# A helical minibinder against a DUF3343 protein from Oceanirhabdus

The surface covered by the binder was a short helix and its neighbouring loops on a DUF3343 domain-containing protein from Oceanirhabdus. It offered asparagine and serine for hydrogen bonding, a nonpolar patch of tyrosine and leucine, and lysines around the edge.

Target sequence: MINEVEYIVILASNNYASLLYKKLLGRKCKITFISAPRSIARSCKKAIKFYKRDLNIVKQEIKNNKLKSKGIYKIEIKNKKINYVLVG

Starting minibinder, 94 residues: SNSKKREFKRRYRSISRKGRRYVRKGSASKSEIYEIPSEVKSLLQPVKSMDLVQNLLEMIDARKKWSLDDLEQLIIDLDPLYNNAKDDLYEVLN

Modelled complex:
Amino acid sequence: MINEVEYIVILASNNYASLLYKKLLGRKCKITFISAPRSIARSCKKAIKFYKRDLNIVKQEIKNNKLKSKGIYKIEIKNKKINYVLVG
Amino acid sequence: SNSKKREFKRRYRSISRKGRRYVRKGSASKSEIYEIPSEVKSLLQPVKSMDLVQNLLEMIDARKKWSLDDLEQLIIDLDPLYNNAKDDLYEVLN
Repeated sequence: MINEVEYIVILASNNYASLLYKKLLGRKCKITFISAPRSIARSCKKAIKFYKRDLNIVKQEIKNNKLKSKGIYKIEIKNKKINYVLVG
Repeated sequence: SNSKKREFKRRYRSISRKGRRYVRKGSASKSEIYEIPSEVKSLLQPVKSMDLVQNLLEMIDARKKWSLDDLEQLIIDLDPLYNNAKDDLYEVLN
């Protein structure tokens, strides 16, 4: 589907991000481990990009593993520009 | 079990204070910088069965060269283990 909504989760530490990534791979989520966009996080922070269909799984793994989130952002394209909208 | 918890807390606080002091000064010798990862690994051995602990130990072992920025990141990674996972940590210590 061409317009599937994408999200980014920022974790409080790279350890949290690394563990969440491993857990989501085990859940067969379609995810990408990325450097967080500079507009929403300091450089050298890692983040996980994922699709809307996995949003509840991502929230569940954060809760189950007692991870500390800095935010979940929806990726939007407005006027041909990428915007990050905090949603949780 | 109470003495194990008290000793863990004492060591954690000592390591965290030392690491934060080096980061605040903006300088540390090579031996001082590498002392902190070694002390963290030793602290975490009794609780290495926890997923977050195992993951942190792997991240420490993967890094061959340490800067003050790496040290700061290690302290940031260590604090949530103590503050957010305390009950699980204490259960493993028993």

All structures and all effects of mutation described here were computed, not measured.

The binder engaged this surface with its third and fourth helices. On helix 3, Asn55 hydrogen-bonded to the target's Asn15, Ser18 and Lys22, with nonpolar contacts and salt bridges on either side. Helix 4 reached the target's Ser13, Asn15, Tyr16 and Lys66. Each candidate was a single mutation of the best design so far, the incumbent, and was compared with it.

## 1. P80I

Pro80, in binder helix 4, rested against the target's Tyr16. Its mutation to isoleucine was predicted to boost binding greatly, and the candidate became the incumbent.

Ile80 kept the Tyr16 contact and also reached the target's Ala12 and Ser13. Elsewhere, the binder's Met59 gained packing against target Ser18, and its Asn84 against Tyr16. The larger side chain probably covered this patch more fully, although removing a proline may also have steadied the helix.

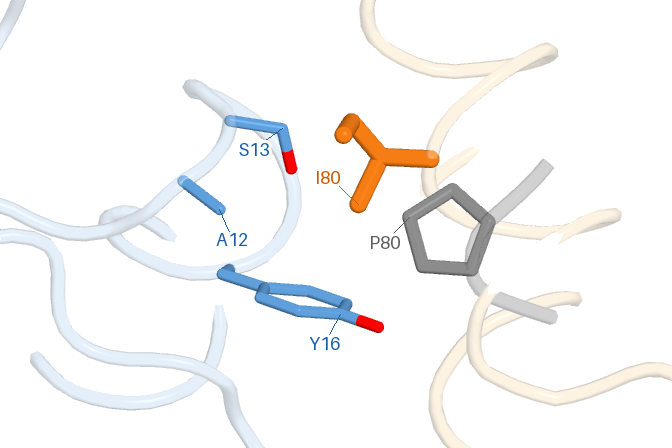
P80I near target Ala12, Ser13 and Tyr16, with the old side chain in gray, the new one in orange and target residues in blue. Here and below, any dashes link polar atoms that lie close in one sampled model; the text counts only contacts that most of the models share.

## 2. I76E

Ile76, a turn earlier in helix 4, only grazed the target's Ala12. With glutamate here, the candidate was predicted to bind better, and the mutation was carried forward.

Glu76 formed salt bridges with the target's Arg42 and Lys45, while the contact between binder Met59 and target Ser18 lapsed. A polar side chain probably suited these charged surroundings better than a hydrophobic one with little to lie against.

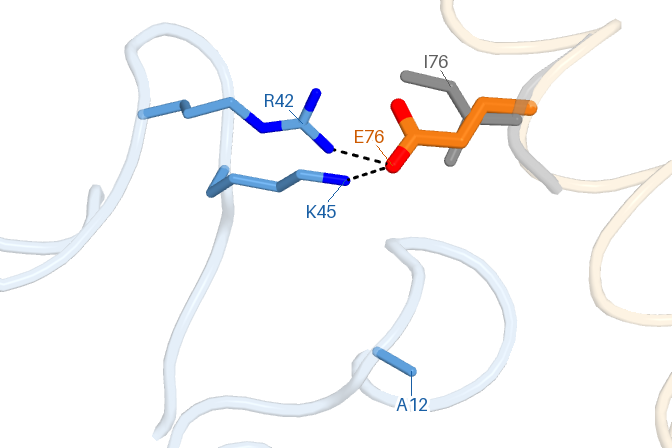
I76E with target Ala12, Arg42 and Lys45.

## 3. Q73D

Gln73 of helix 4 hydrogen-bonded to the target's Asn14. Aspartate in its place was predicted to leave binding about unchanged, so the incumbent stayed.

The shorter Asp73 lost that bond and merely brushed the target's Asn14 and Cys44. The bond apparently contributed little, as is common where water can supply a substitute.

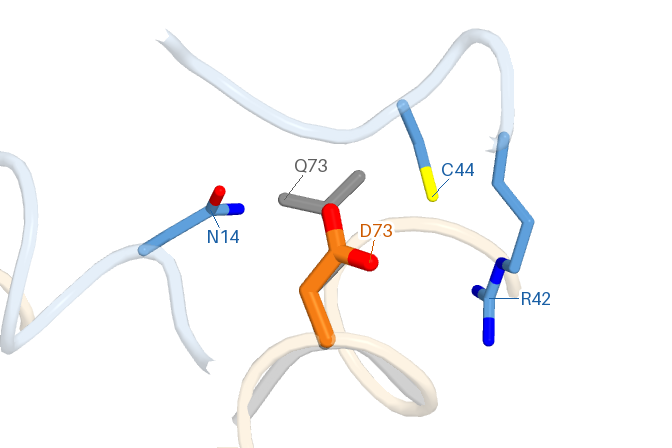
Q73D with target Asn14, Arg42 and Cys44.

## 4. E58P

Glu58 of helix 3 formed a salt bridge with the target's Lys22. Mutation to proline was predicted to impair binding severely and was dropped.

The candidate could not be placed reliably on the target, so no new contacts could be read. Proline removes both the charge and a backbone hydrogen-bond donor needed within a helix, and either loss could have been responsible.

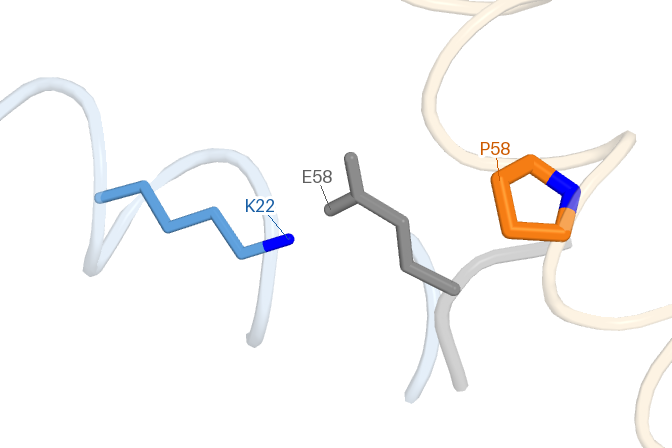
E58P with target Lys22.

## 5. L52V

Leu52 of helix 3 lay against the target's Tyr16, Leu19 and Leu67, and its backbone hydrogen-bonded to target Asn15. Valine was predicted to improve binding, and this candidate took over as incumbent.

Val52 no longer reached Leu67 but kept the other contacts, and the binder's Asn84 gained a hydrogen bond to the backbone of target Lys66. The smaller side chain may have let the helices settle more favourably, since its own contacts did not explain the gain.

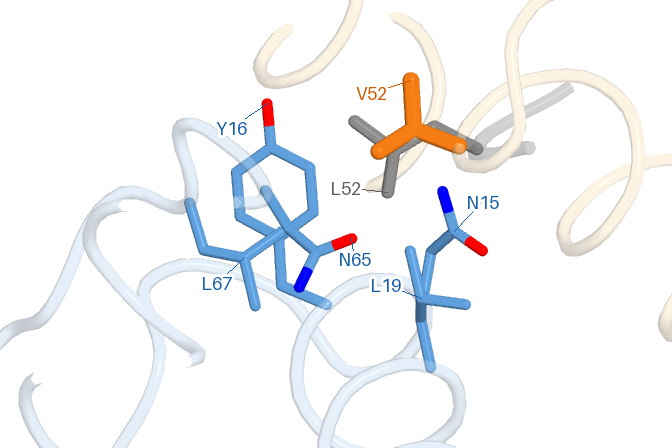
L52V with target Asn15, Tyr16, Leu19, Asn65 and Leu67.

## 6. L56I

Leu56 of helix 3 met the target's Asn15 through both packing and a hydrogen bond from the binder backbone. Its isomer isoleucine was predicted to diminish binding sharply, and leucine was retained.

Ile56 made the same contacts, and the binder's Asp77 even gained a hydrogen bond to the backbone of Asn15. The contacts therefore left the result unexplained. Branching next to the backbone may have fitted the helix or its neighbours poorly.

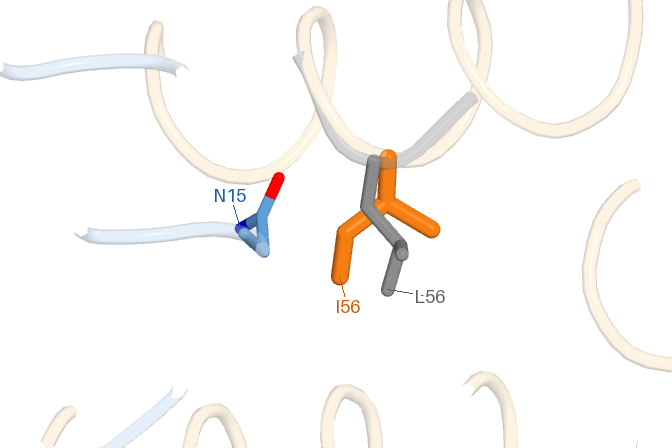
L56I with target Asn15.

## 7. N84I

Asn84 of helix 4 leaned on the target's Tyr16 and hydrogen-bonded both to that residue and to the backbone of target Lys66. The isoleucine candidate was predicted to bind worse and was set aside.

Ile84 made nonpolar contact with the target's Tyr16 and Lys68, but its side chain could form no hydrogen bonds. The added packing apparently did not repay their loss.

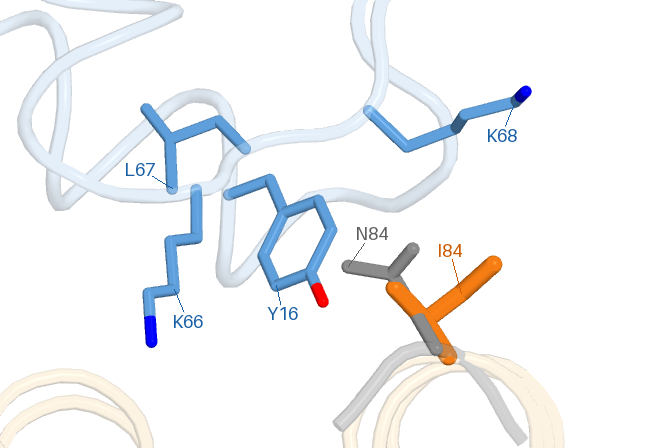
N84I with target Tyr16, Lys66, Leu67 and Lys68.

## 8. N84H

The same binder Asn84, bonded to target Tyr16 and the Lys66 backbone, was next changed to histidine. Predicted binding was much the same, and asparagine remained.

His84 kept the bond to the Lys66 backbone and lay against the target's Tyr16, Leu67 and Lys68, but lost the hydrogen bond to Tyr16. Set beside isoleucine, this suggested that the backbone bond was the more valuable one, though the ring's wider packing may also have compensated.

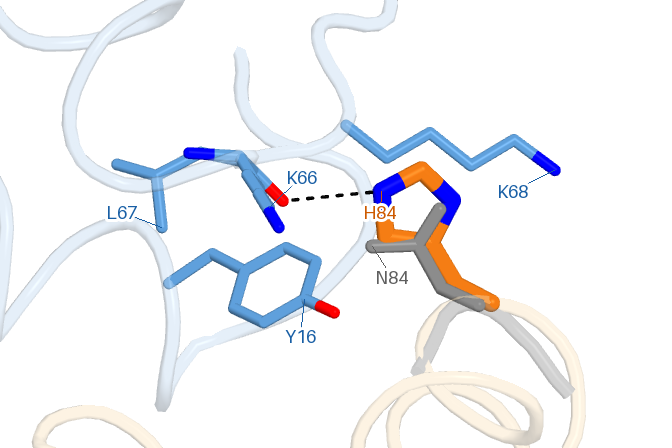
N84H with target Tyr16, Lys66, Leu67 and Lys68.

## 9. L56F

The binder's Leu56, which sat against target Asn15, was replaced by phenylalanine. This candidate was predicted to bind far worse and went no further.

No dependable arrangement of the complex emerged. The rigid ring may have been too bulky, and together with the isoleucine result it pointed to a need for leucine's shape beyond mere hydrophobicity.

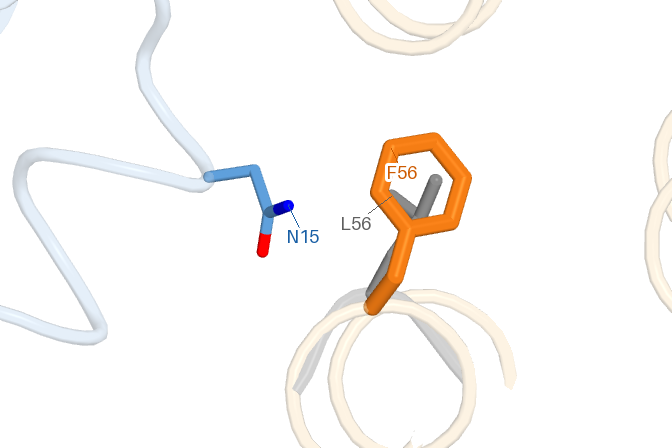
L56F laid onto the incumbent's pose, with target Asn15.

## 10. D51W

Asp51 of helix 3 paired with the target's Lys23 in a salt bridge. Tryptophan here was predicted to diminish binding greatly, and the incumbent stood.

Trp51 made only glancing contact with the target's Leu19 and Lys23. The mutation probably gave up a useful charge pair for a large ring that found nowhere to bury itself.

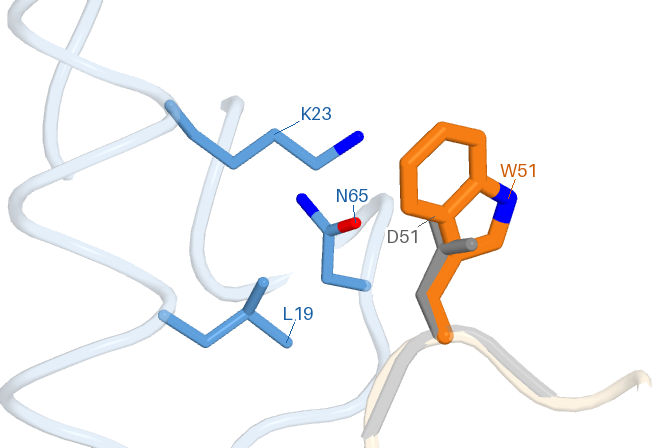
D51W with target Leu19, Lys23 and Asn65.

## 11. D77H

In the incumbent, Asp77 of helix 4 hydrogen-bonded to the backbone of target Asn14 and rested against Asn15. Histidine was predicted to impair binding heavily and was not kept.

The candidate's position on the target was too uncertain to assign contacts. Asn14 and Asn15 lie at the start of a target helix, where free backbone NH groups commonly welcome a small carboxylate. A larger, mostly neutral ring would probably serve poorly in that role.

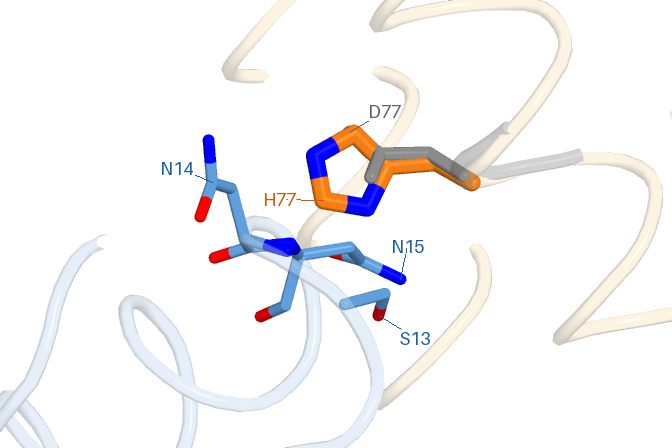
D77H laid onto the incumbent's pose, with target Ser13, Asn14 and Asn15.

## 12. L81R

Leu81 of helix 4 had only marginal contact with the target's Tyr16. The arginine candidate was predicted to bind much worse and was discarded.

It adopted no trustworthy binding position. With so little target contact to lose, the likelier cause lay within the binder, where leucine may have helped hold the helices together and a charge would be costly to bury.

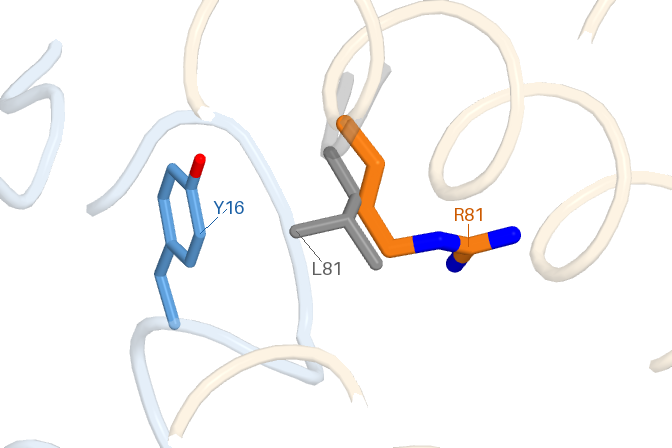
L81R with target Tyr16.

## 13. L81P

The binder's Leu81, at the fringe of target Tyr16, was also mutated to proline. This was predicted to diminish binding steeply, so leucine stayed.

Pro81 had no persistent contact with the target. Along the same helix, Glu76 lost its salt bridge to target Lys45, and Asp77 lost its hold on target Asn14 and Asn15. Proline probably distorted helix 4, consistent with a structural role for Leu81.

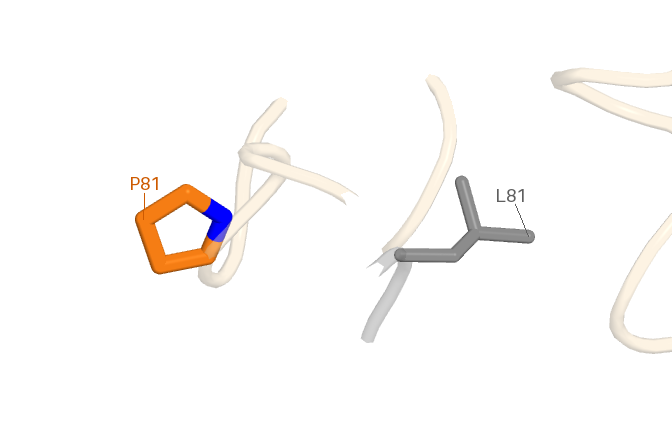
L81P, with the incumbent laid onto the candidate's pose.

## 14. E76Q

In the incumbent, the binder's Glu76 retained its salt bridge with target Lys45. Glutamine, its neutral counterpart, was predicted to make little difference to binding and was not adopted.

Gln76 scarcely reached Lys45. The salt bridge thus seemed dispensable, and the earlier gain from I76E may have owed more to replacing isoleucine with a polar residue than to the charge.

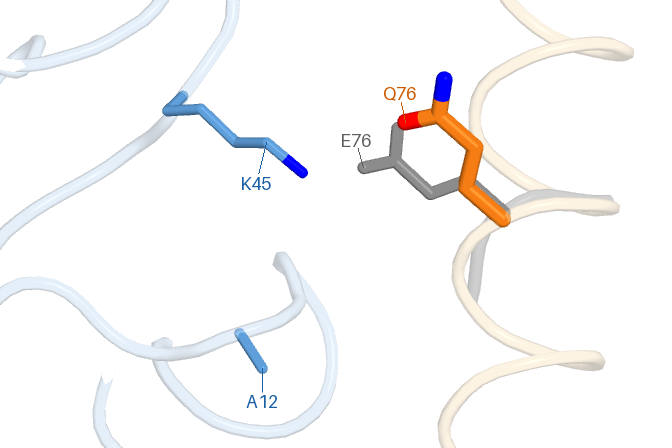
E76Q with target Ala12 and Lys45.

## 15. N84A

The binder's Asn84, hydrogen-bonded to target Tyr16 and the Lys66 backbone, was cut back to alanine. The mutation was predicted to impair binding, and the incumbent was kept.

Ala84 only skimmed the target's Tyr16 and Lys68. Both replacements that lost the Lys66 backbone bond had fared worse, whereas histidine had kept it and held level, which supported the inference that this bond mattered.

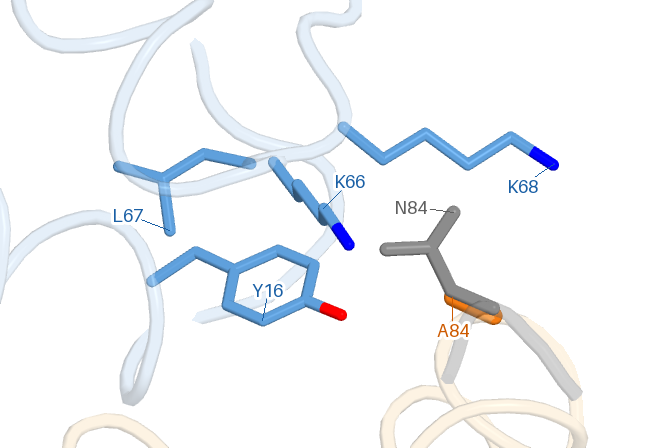
N84A with target Tyr16, Lys66, Leu67 and Lys68.

## 16. E76D

The binder's Glu76, paired with target Lys45, was shortened to aspartate. The candidate was predicted to bind about equally well, and glutamate remained.

Asp76 formed a salt bridge with target Arg42 instead, and the binder's Asp77 gained a hydrogen bond to the backbone of target Asn15. The position appeared to tolerate polar residues of differing length and charge, perhaps because its partners were long and flexible.

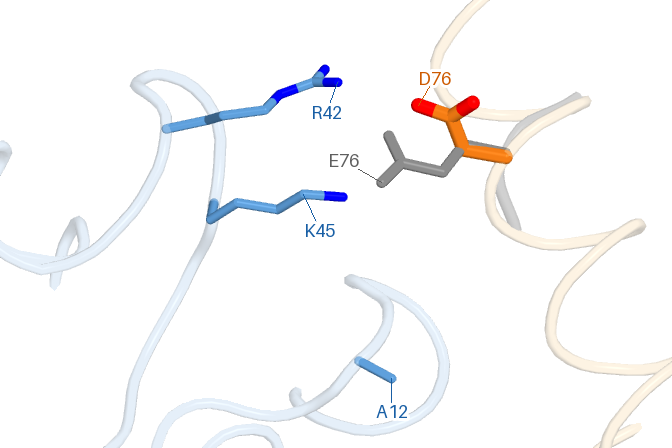
E76D with target Ala12, Arg42 and Lys45.

## The resulting design and the target's preferences

The best design overall was candidate 5, which carried P80I, I76E and L52V. It was predicted to bind far better than the starting design, and its interface was modelled with confidence.

Final sequence: SNSKKREFKRRYRSISRKGRRYVRKGSASKSEIYEIPSEVKSLLQPVKSMDVVQNLLEMIDARKKWSLDDLEQLIEDLDILYNNAKDDLYEVLN

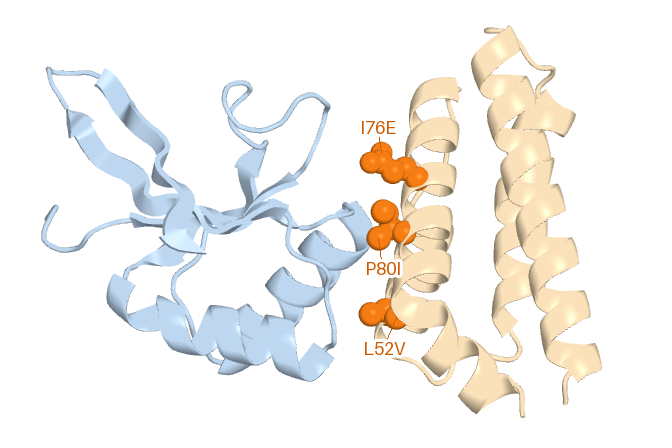
The whole final complex, with the target in pale blue, the binder in pale orange and the side chains changed by L52V, I76E and P80I as orange spheres.

The predictions favoured a binder that enclosed the target's Asn15 and Tyr16 with closely fitted side chains. Around Asn15, they preferred leucine at binder position 56 and aspartate at 77, alongside the hydrogen bonds of Asn55, which was never varied. Around Tyr16, they preferred isoleucine to proline at 80, valine to leucine at 52, and a residue at 84 able to hydrogen-bond to the target's Lys66 backbone.

At the edge, the binder's Asp51, Glu58 and untested Asp88 matched the target's Lys23, Lys22 and Lys66. Binder position 76 accepted each polar residue tried, and 73 took glutamine or aspartate. The predictions disfavoured proline in either contacting helix, bulky rings at 51, 56 and 77, isoleucine at 56, nonpolar residues at 84, and arginine or proline in place of Leu81, even though that leucine hardly met the target.